# Shaping a nanobody against a DUF4142 protein

The target is a DUF4142 domain-containing protein from Mucilaginibacter.

Target sequence: MNKANLIITLLLTIVVAANARSWQQKFERSAFYKAMASGKVDDVDEQLTLAGNTPGHEAYEGVLLMRKAGLVGRPKDKLKYFKAGRLKFQTAFAADSNNTEYRFLRLAIQEKAPKIVKYHSNINDDKQFIIAHYKTLPPVVQQAVTEYSKTSKVLHPADL

Starting nanobody, numbered sequentially rather than by an antibody scheme: QVQLQESGGGLVQAGGSLRLSCAASGNISSSNAMGWYRQAPGKERELVAGIASFGGPDYADSVKGRFTISRDNAKNTVYLQMNSLKPEDTAVYYCAVILLNFGSFDDDVAYWGQGTQVTVSS

The two are predicted to dock like this:
Amino acid sequence: MNKANLIITLLLTIVVAANARSWQQKFERSAFYKAMASGKVDDVDEQLTLAGNTPGHEAYEGVLLMRKAGLVGRPKDKLKYFKAGRLKFQTAFAADSNNTEYRFLRLAIQEKAPKIVKYHSNINDDKQFIIAHYKTLPPVVQQAVTEYSKTSKVLHPADL
Amino acid sequence: QVQLQESGGGLVQAGGSLRLSCAASGNISSSNAMGWYRQAPGKERELVAGIASFGGPDYADSVKGRFTISRDNAKNTVYLQMNSLKPEDTAVYYCAVILLNFGSFDDDVAYWGQGTQVTVSS
């Protein structure tokens, strides 16, 4: 392969990758939960893009931003993402406060937030709500709750 | 590197007050969290009070309403005002720079002070 063909092949690969990103599928809960568990900022950023492209996913955006705070290095960036995510999630939660999935998302973030940011006050109430409504959750959310319960200090498998 | 120097400890009668100070040397961003831990004899070190740039101060239940944490970012100094002291507040008090470790069940500390003794006599 000569140099011109290699350069053309490389440029076409870059263009295809960029266009493939613009044609990605919509936001899906299963991919969201996988990204939340992955510990990789790129996975979280991909889900932030997908959630932001369609209305109705503001709660997931808020949680993804708060998760991102644990994946960036600078304290200023950690606090920036956490504050933005908390506000966005809180707004979405207030509009649908009896959403069992949202209470699970809040519990999971609150249990793993530093005490110093003062985001722990709802854990017990959300635990009780999750336990009472677990059977009504979609299977993908039930699976996420069950997987989380294996390591949680407050929401145990026996509770479900 | 960061060094933390506590001052203000001592002996006080129950019901009394003390004010602890912690001066940091070196580069500490105002966005880092800082706090006070204590360790009584035979017990594990516990968080007493912490402060970050948002979310307000946080306190252990045993000290709420009695202790107040404050921070002077220009001086890189954090303070603990301890009022209505009880014999159970007797401990070595440590200043700390607290890591913002989102995604963990436990807080981590980046830097510890050497500690200052607080003794509350009945």

Every structure here is computed, and every binding outcome is inferred from those structures, never measured.

## The central loops, CDR2 and CDR3

The first candidate combines S53T and F54Y in CDR2 with F102V in CDR3. S53 only grazes the target's L79, while F54 rests against target residues L79, F82, K83 and V117, and F102 against A69, K78, F82, P114 and V117. Is binding lower or higher after these replacements?

Prediction: Much lower. The model cannot place this binder reliably. Both phenylalanines cover largely nonpolar surface, so adding a hydroxyl to one and shrinking the other could each be costly, but their effects cannot be separated from each other or from S53T.

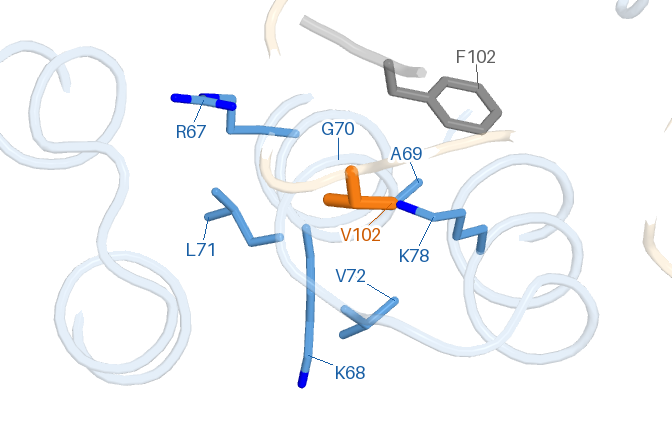
F102V, overlaid on the earlier pose near target residues A69, G70 and K78, with the old side chain gray, the new one orange and the target blue. These views use one predicted model apiece and draw its polar contacts as dashes; the text follows the consensus of the predictions, so the two can differ.

Now take F102Y alone, which adds a hydroxyl to the ring lying among the target's A69, K78, F82, P114 and V117. Would it disrupt binding?

Prediction: Yes, severely, and no dependable binding mode emerges. A buried hydroxyl needs both room and a hydrogen-bond partner, and this pocket probably fails to supply one or both.

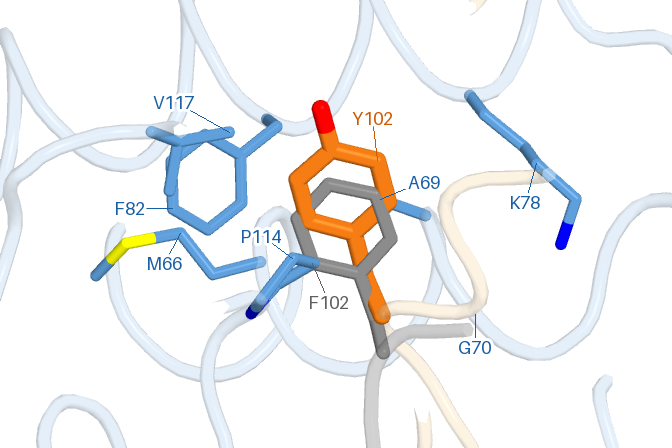
F102Y among target residues A69, G70, K78, F82, P114 and V117.

Further along CDR3, S104 lightly brushes the target's E111 and K112. What do you think: does S104E push affinity up or down?

Prediction: Far down, with the binder's position left uncertain. Repulsion from the target's E111 or a change in loop shape is conceivable, but such faint original contacts do not explain so large a loss.

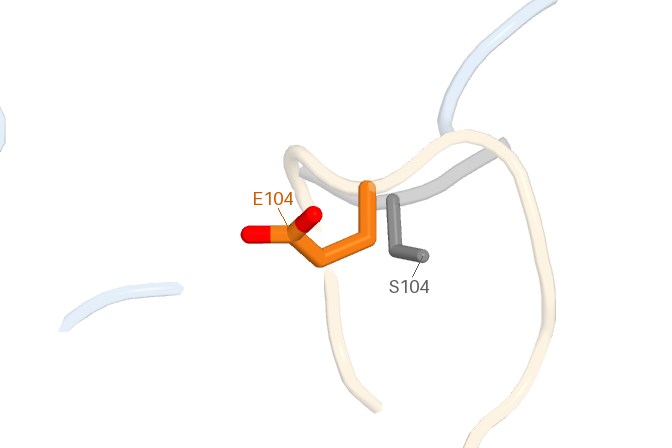
S104E, with no target residue near enough to be drawn.

The next candidate pairs F54G with P57A. F54 covers the target's L79, F82, K83 and V117, and the backbone of P57 hydrogen-bonds to its K118. Does this pair make the binder stickier?

Prediction: No, far less sticky. No convincing complex forms. Glycine gives up the whole ring and alanine relaxes proline's grip on the backbone, so lost packing and a floppier CDR2 may both contribute.

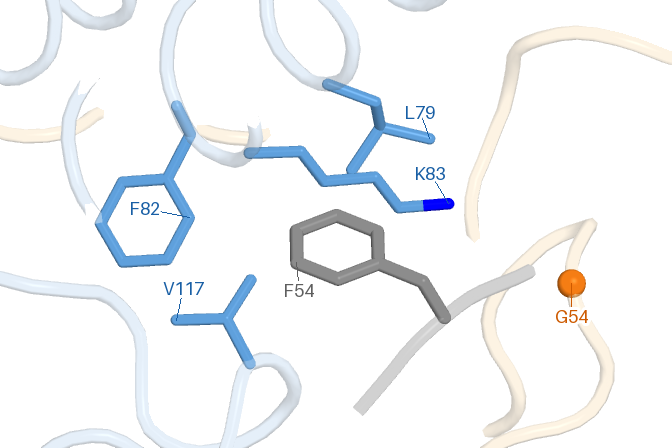
F54G beside target residues L79, F82, K83 and V117.

Next door, G55 has only glancing contact with the target's V117 and K118. Is binding lower or higher after G55V?

Prediction: Higher. The valine settles against both residues. It likely fills space that glycine leaves empty, matching the nonpolar side chain of V117 and the hydrocarbon stem of K118. G55V is carried into the working design.

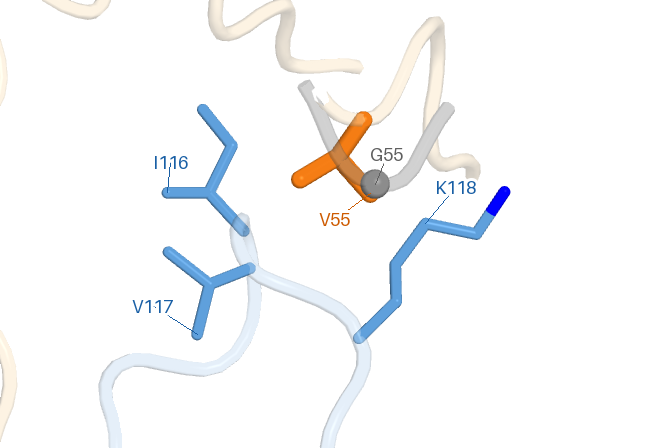
G55V beside target residues I116, V117 and K118.

## The CDR3 turn and its surroundings

Consider N101A with G103E. N101 skims the target's K112 and P114, and G103 shares a backbone-to-backbone hydrogen bond with K112. Would these replacements disrupt binding?

Prediction: Yes, binding weakens. E103 leans on the target's G70 and the backbone bond is gone, while A101 merely grazes G70, K78 and P114. The binder's F102 gains contact with the target's A113, but its A52 leaves I116. The turn may need glycine's flexibility, though N101A could share the blame.

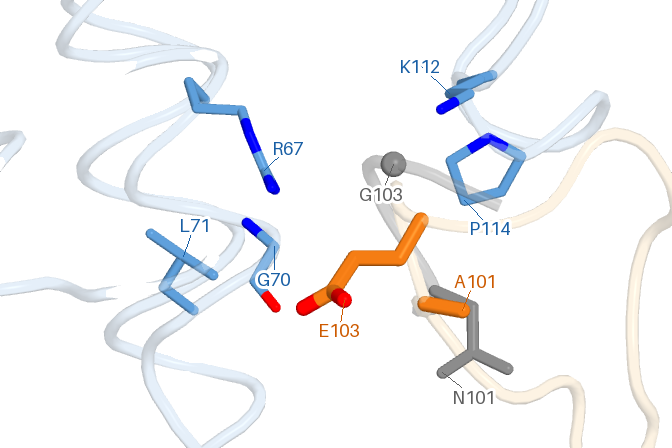
G103E and N101A near target residues R67, G70, K112 and P114.

Another candidate brings together S29F in CDR1, G103D and D107S. S29 has no lasting contact, G103 makes its backbone bond to the target's K112, and D107 sits just within reach of P114 and K115. Would you expect affinity to go up or down?

Prediction: Down. D103 forms salt bridges with the target's R67 and K112 in place of the backbone bond, and neither F29 nor S107 holds a contact. CDR2 picks up some packing, but the binder's S31 and A33 lose theirs, and its K64 approaches the like-charged target residue K118. The salt bridges apparently cannot pay for this rearrangement.

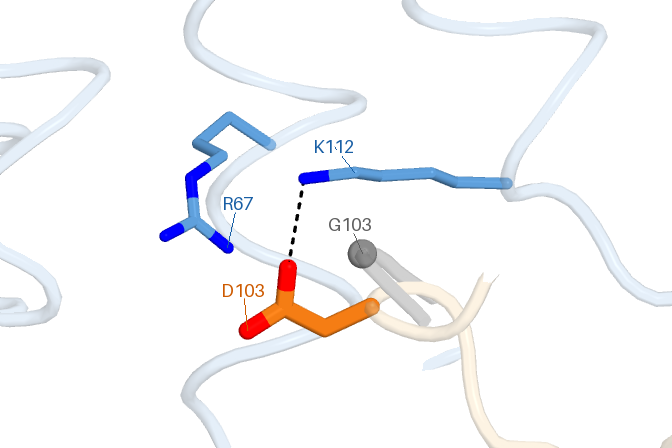
G103D with target residues R67 and K112.

Now try L100N with G103Y. L100 lies against the target's L79 and P114 and hydrogen-bonds through its backbone to K78, while G103 bonds to K112. Is the binder stickier with this pair?

Prediction: No, much less sticky, with no trustworthy placement. Asparagine is a poor partner for nonpolar neighbors, and tyrosine may crowd the turn. Either could account for the result.

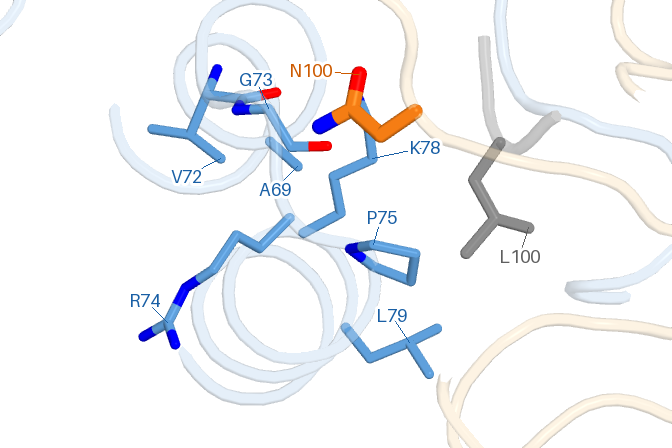
L100N, superimposed on the earlier pose near target residues P75, K78 and L79.

Next come D58S, G103E and D107Y together. D58 rests on the target's K118, G103 has its backbone bond to K112, and D107 brushes P114 and K115. Is binding lower or higher?

Prediction: Far lower. The model finds no settled arrangement. Every candidate that replaces G103 fares worse, which suggests a need for glycine, but each carries other replacements too. Here an acid beside the target's K118 is also removed.

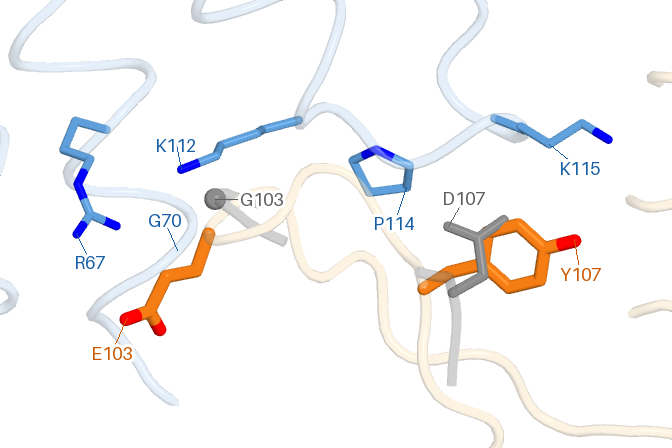
G103E and D107Y, overlaid on the earlier pose near target residues R67, G70, K112, P114 and K115.

## CDR1 and the neighboring loops

Take S31Y and A33P in CDR1, along with D107N. S31 touches the target's P75 and K76, A33 touches I116, and D107 is only loosely near P114 and K115. Would this set disrupt binding?

Prediction: No, it enhances binding. Y31 keeps P75 and K76 and reaches L79, P33 stays on I116, and N107 lies against K115 and hydrogen-bonds to its backbone. The binder's I98 and L100 gain contact with the target's I116 and P75, respectively, while its F105 leaves S152 and its D106 loses a salt bridge to K153. Broader nonpolar coverage and a stiffer CDR1 plausibly help, though no one replacement can claim the gain. All three join the working design.

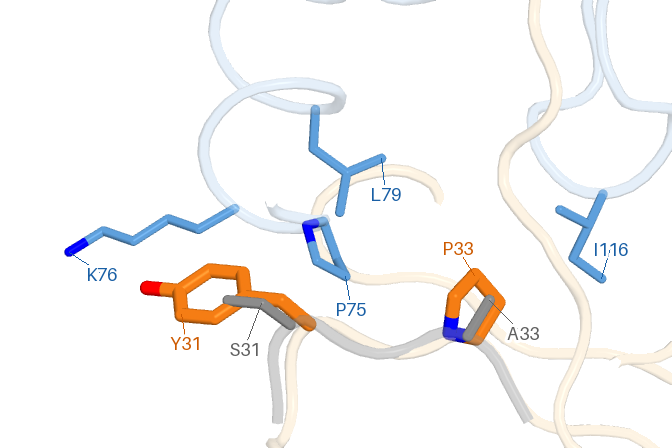
S31Y and A33P with target residues P75, K76, L79 and I116.

In CDR2, consider A52Y, G56L and D58G. A52 and G56 make slight contact with the target's I116 and K118, respectively, and D58 lies against K118. Which way do you think affinity moves?

Prediction: Sharply down, and the binder has no reliable orientation. Two bulky side chains may overfill the space or distort the loop, and the acid beside K118 disappears as well.

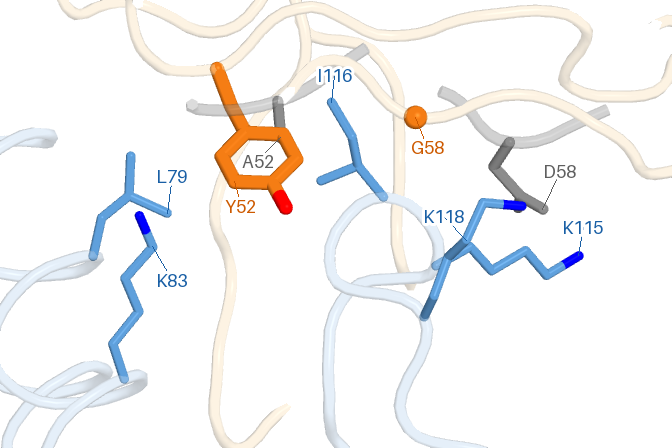
A52Y and D58G near target residues L79, K83, K115, I116 and K118.

Back in CDR1, Y31 covers the target's P75, K76 and L79, and N32 just reaches P75. Do Y31I and N32I make the binder stickier?

Prediction: No, far less sticky. Yet I31 touches the same three residues, and I32 sits on P75. The binder's L100 loses packing against the target's K78, while F54 gains contact with V117 and V55 a backbone hydrogen bond to K118. These contacts do not explain the drop; perhaps adjacent side chains that branch close to the backbone strain the loop.

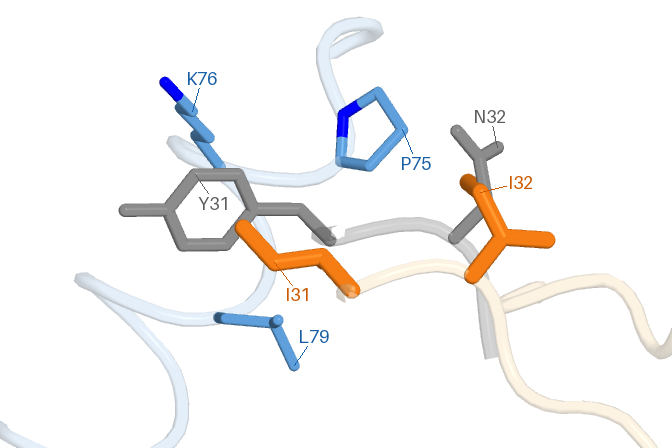
Y31I and N32I beside target residues P75, K76 and L79.

In the working design, F102 is surrounded by the target's A69, G70, F82, A113, P114 and V117. Is binding lower or higher after F102N?

Prediction: Much lower, with no credible docking. A small polar amide probably cannot fill this greasy pocket. Taken with tyrosine, the result suggests that the site wants both phenylalanine's size and its nonpolar character.

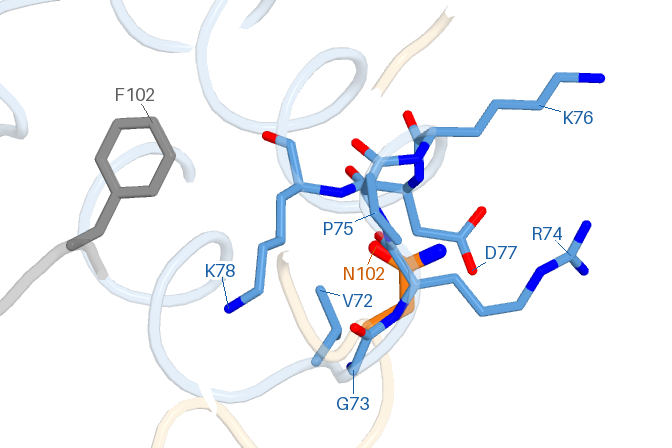
F102N, laid over the earlier pose near target residues V72 through K78.

Its neighbor N101 makes only passing contact with the target's K112 and P114. Would N101F disrupt binding?

Prediction: Yes, badly. The model no longer settles on a complex. Asparagine may support the shape of the turn, or the ring may simply lack room. Light contact evidently does not guarantee free space.

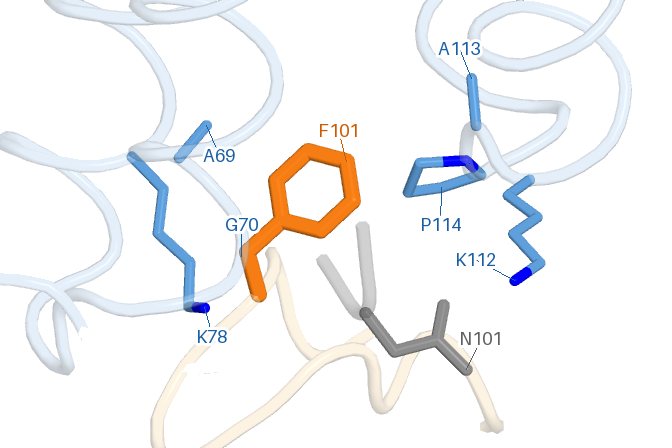
N101F, superimposed on the earlier pose near target residues A69, K78, K112 and P114.

The next candidate pairs S29D with N32L. S29 has no persistent partner, and N32 grazes the target's P75. What is your guess: affinity up or down?

Prediction: Up. Both D29 and L32 rest against P75. Leucine is a natural match for proline's nonpolar ring, and aspartate may suit the basic surroundings, though it forms no salt bridge. Their separate contributions are unknown, and both enter the working design.

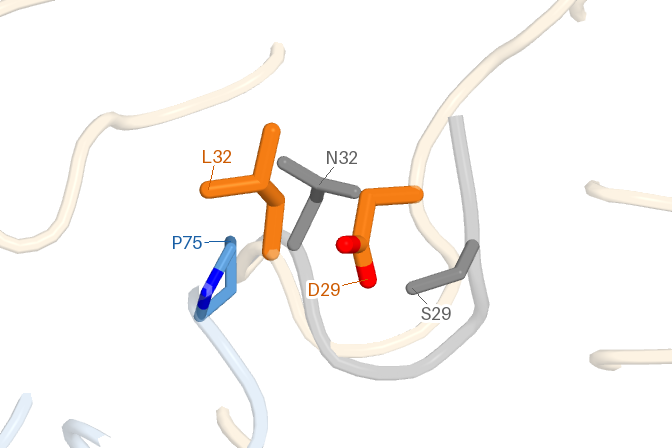
N32L and S29D around target residue P75.

## Along the target's K115 and I116

Consider A52V with F105P. A52 skims the target's I116, while F105 lies against K115 and H120 and shares a backbone hydrogen bond with K115. Does this pair make the binder stickier?

Prediction: No, about equally sticky. V52 meets the target's L79, and P105 keeps the backbone bond without the ring's packing. The binder's F102 loses contact with V117, and G103 loses its bond to K112. Gains and losses may cancel, or the backbone at 105 may matter more than its side chain. The working design stays unchanged.

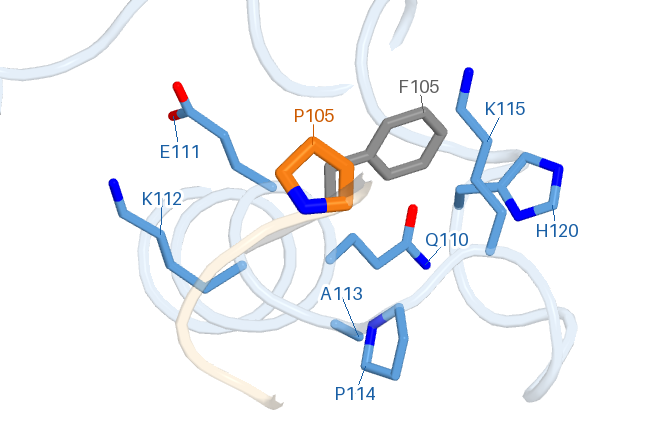
F105P near target residues K112, P114, K115 and H120.

I98, at the base of CDR3, sits against the target's I116. Is binding lower or higher after I98N?

Prediction: Lower. N98 still touches I116, but a polar amide is likely a poorer match for it. The binder's D58 gains a salt bridge to K118 and F105 reaches E111 and K112, yet CDR2 loses packing on K83 and V117, along with the P57 hydrogen bond to K118.

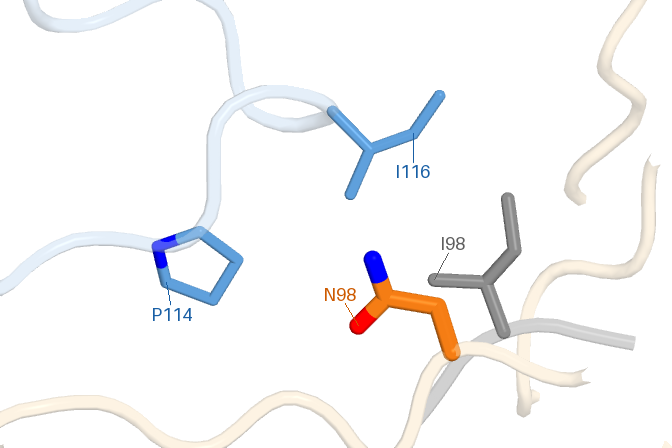
I98N beside target residues P114 and I116.

## The interface as a whole

The best design carries S29D, S31Y, N32L, A33P, G55V and D107N. It is predicted to bind far better than the starting nanobody, with a confidently modelled interface.

Final sequence: QVQLQESGGGLVQAGGSLRLSCAASGNIDSYLPMGWYRQAPGKERELVAGIASFVGPDYADSVKGRFTISRDNAKNTVYLQMNSLKPEDTAVYYCAVILLNFGSFDNDVAYWGQGTQVTVSS

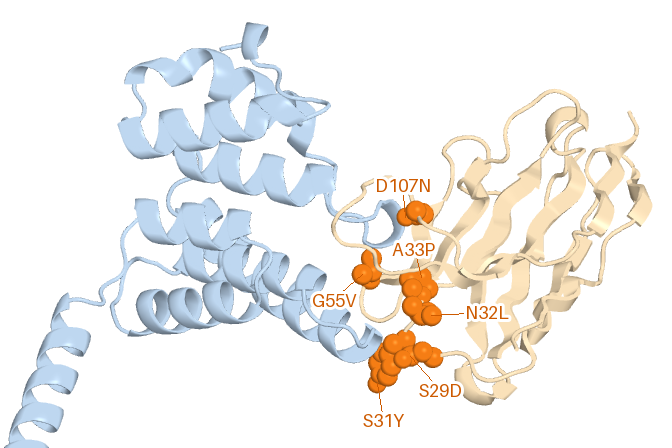
The whole final complex, with the target pale blue, the binder pale orange and side chains that differ from the start as orange spheres.

The predictions favor a nonpolar center. Binder position 102 wants phenylalanine in the pocket lined by the target's A69, F82, P114 and V117. Valine at 55 suits the target's V117 and K118, and isoleucine at 98 suits I116. F54 and L100 cover the target's L79 and look worth keeping, although they are replaced only in combinations. In CDR1, the favored set is D29, Y31 and L32 around the target's P75, with P33 on I116.

At the rim, the predictions favor hydrogen bonds involving the backbone: the binder's G103 and S104 to the target's K112, F105 and N107 to K115, and P57 to K118. They argue against polar replacements at 98 and 102, a bulky ring at 101 and glutamate at 104, and less directly against any side chain at 103, paired isoleucines at 31 and 32, or a crowded CDR2. Despite this target's many lysines, a new salt bridge appears to be no substitute for a close nonpolar fit.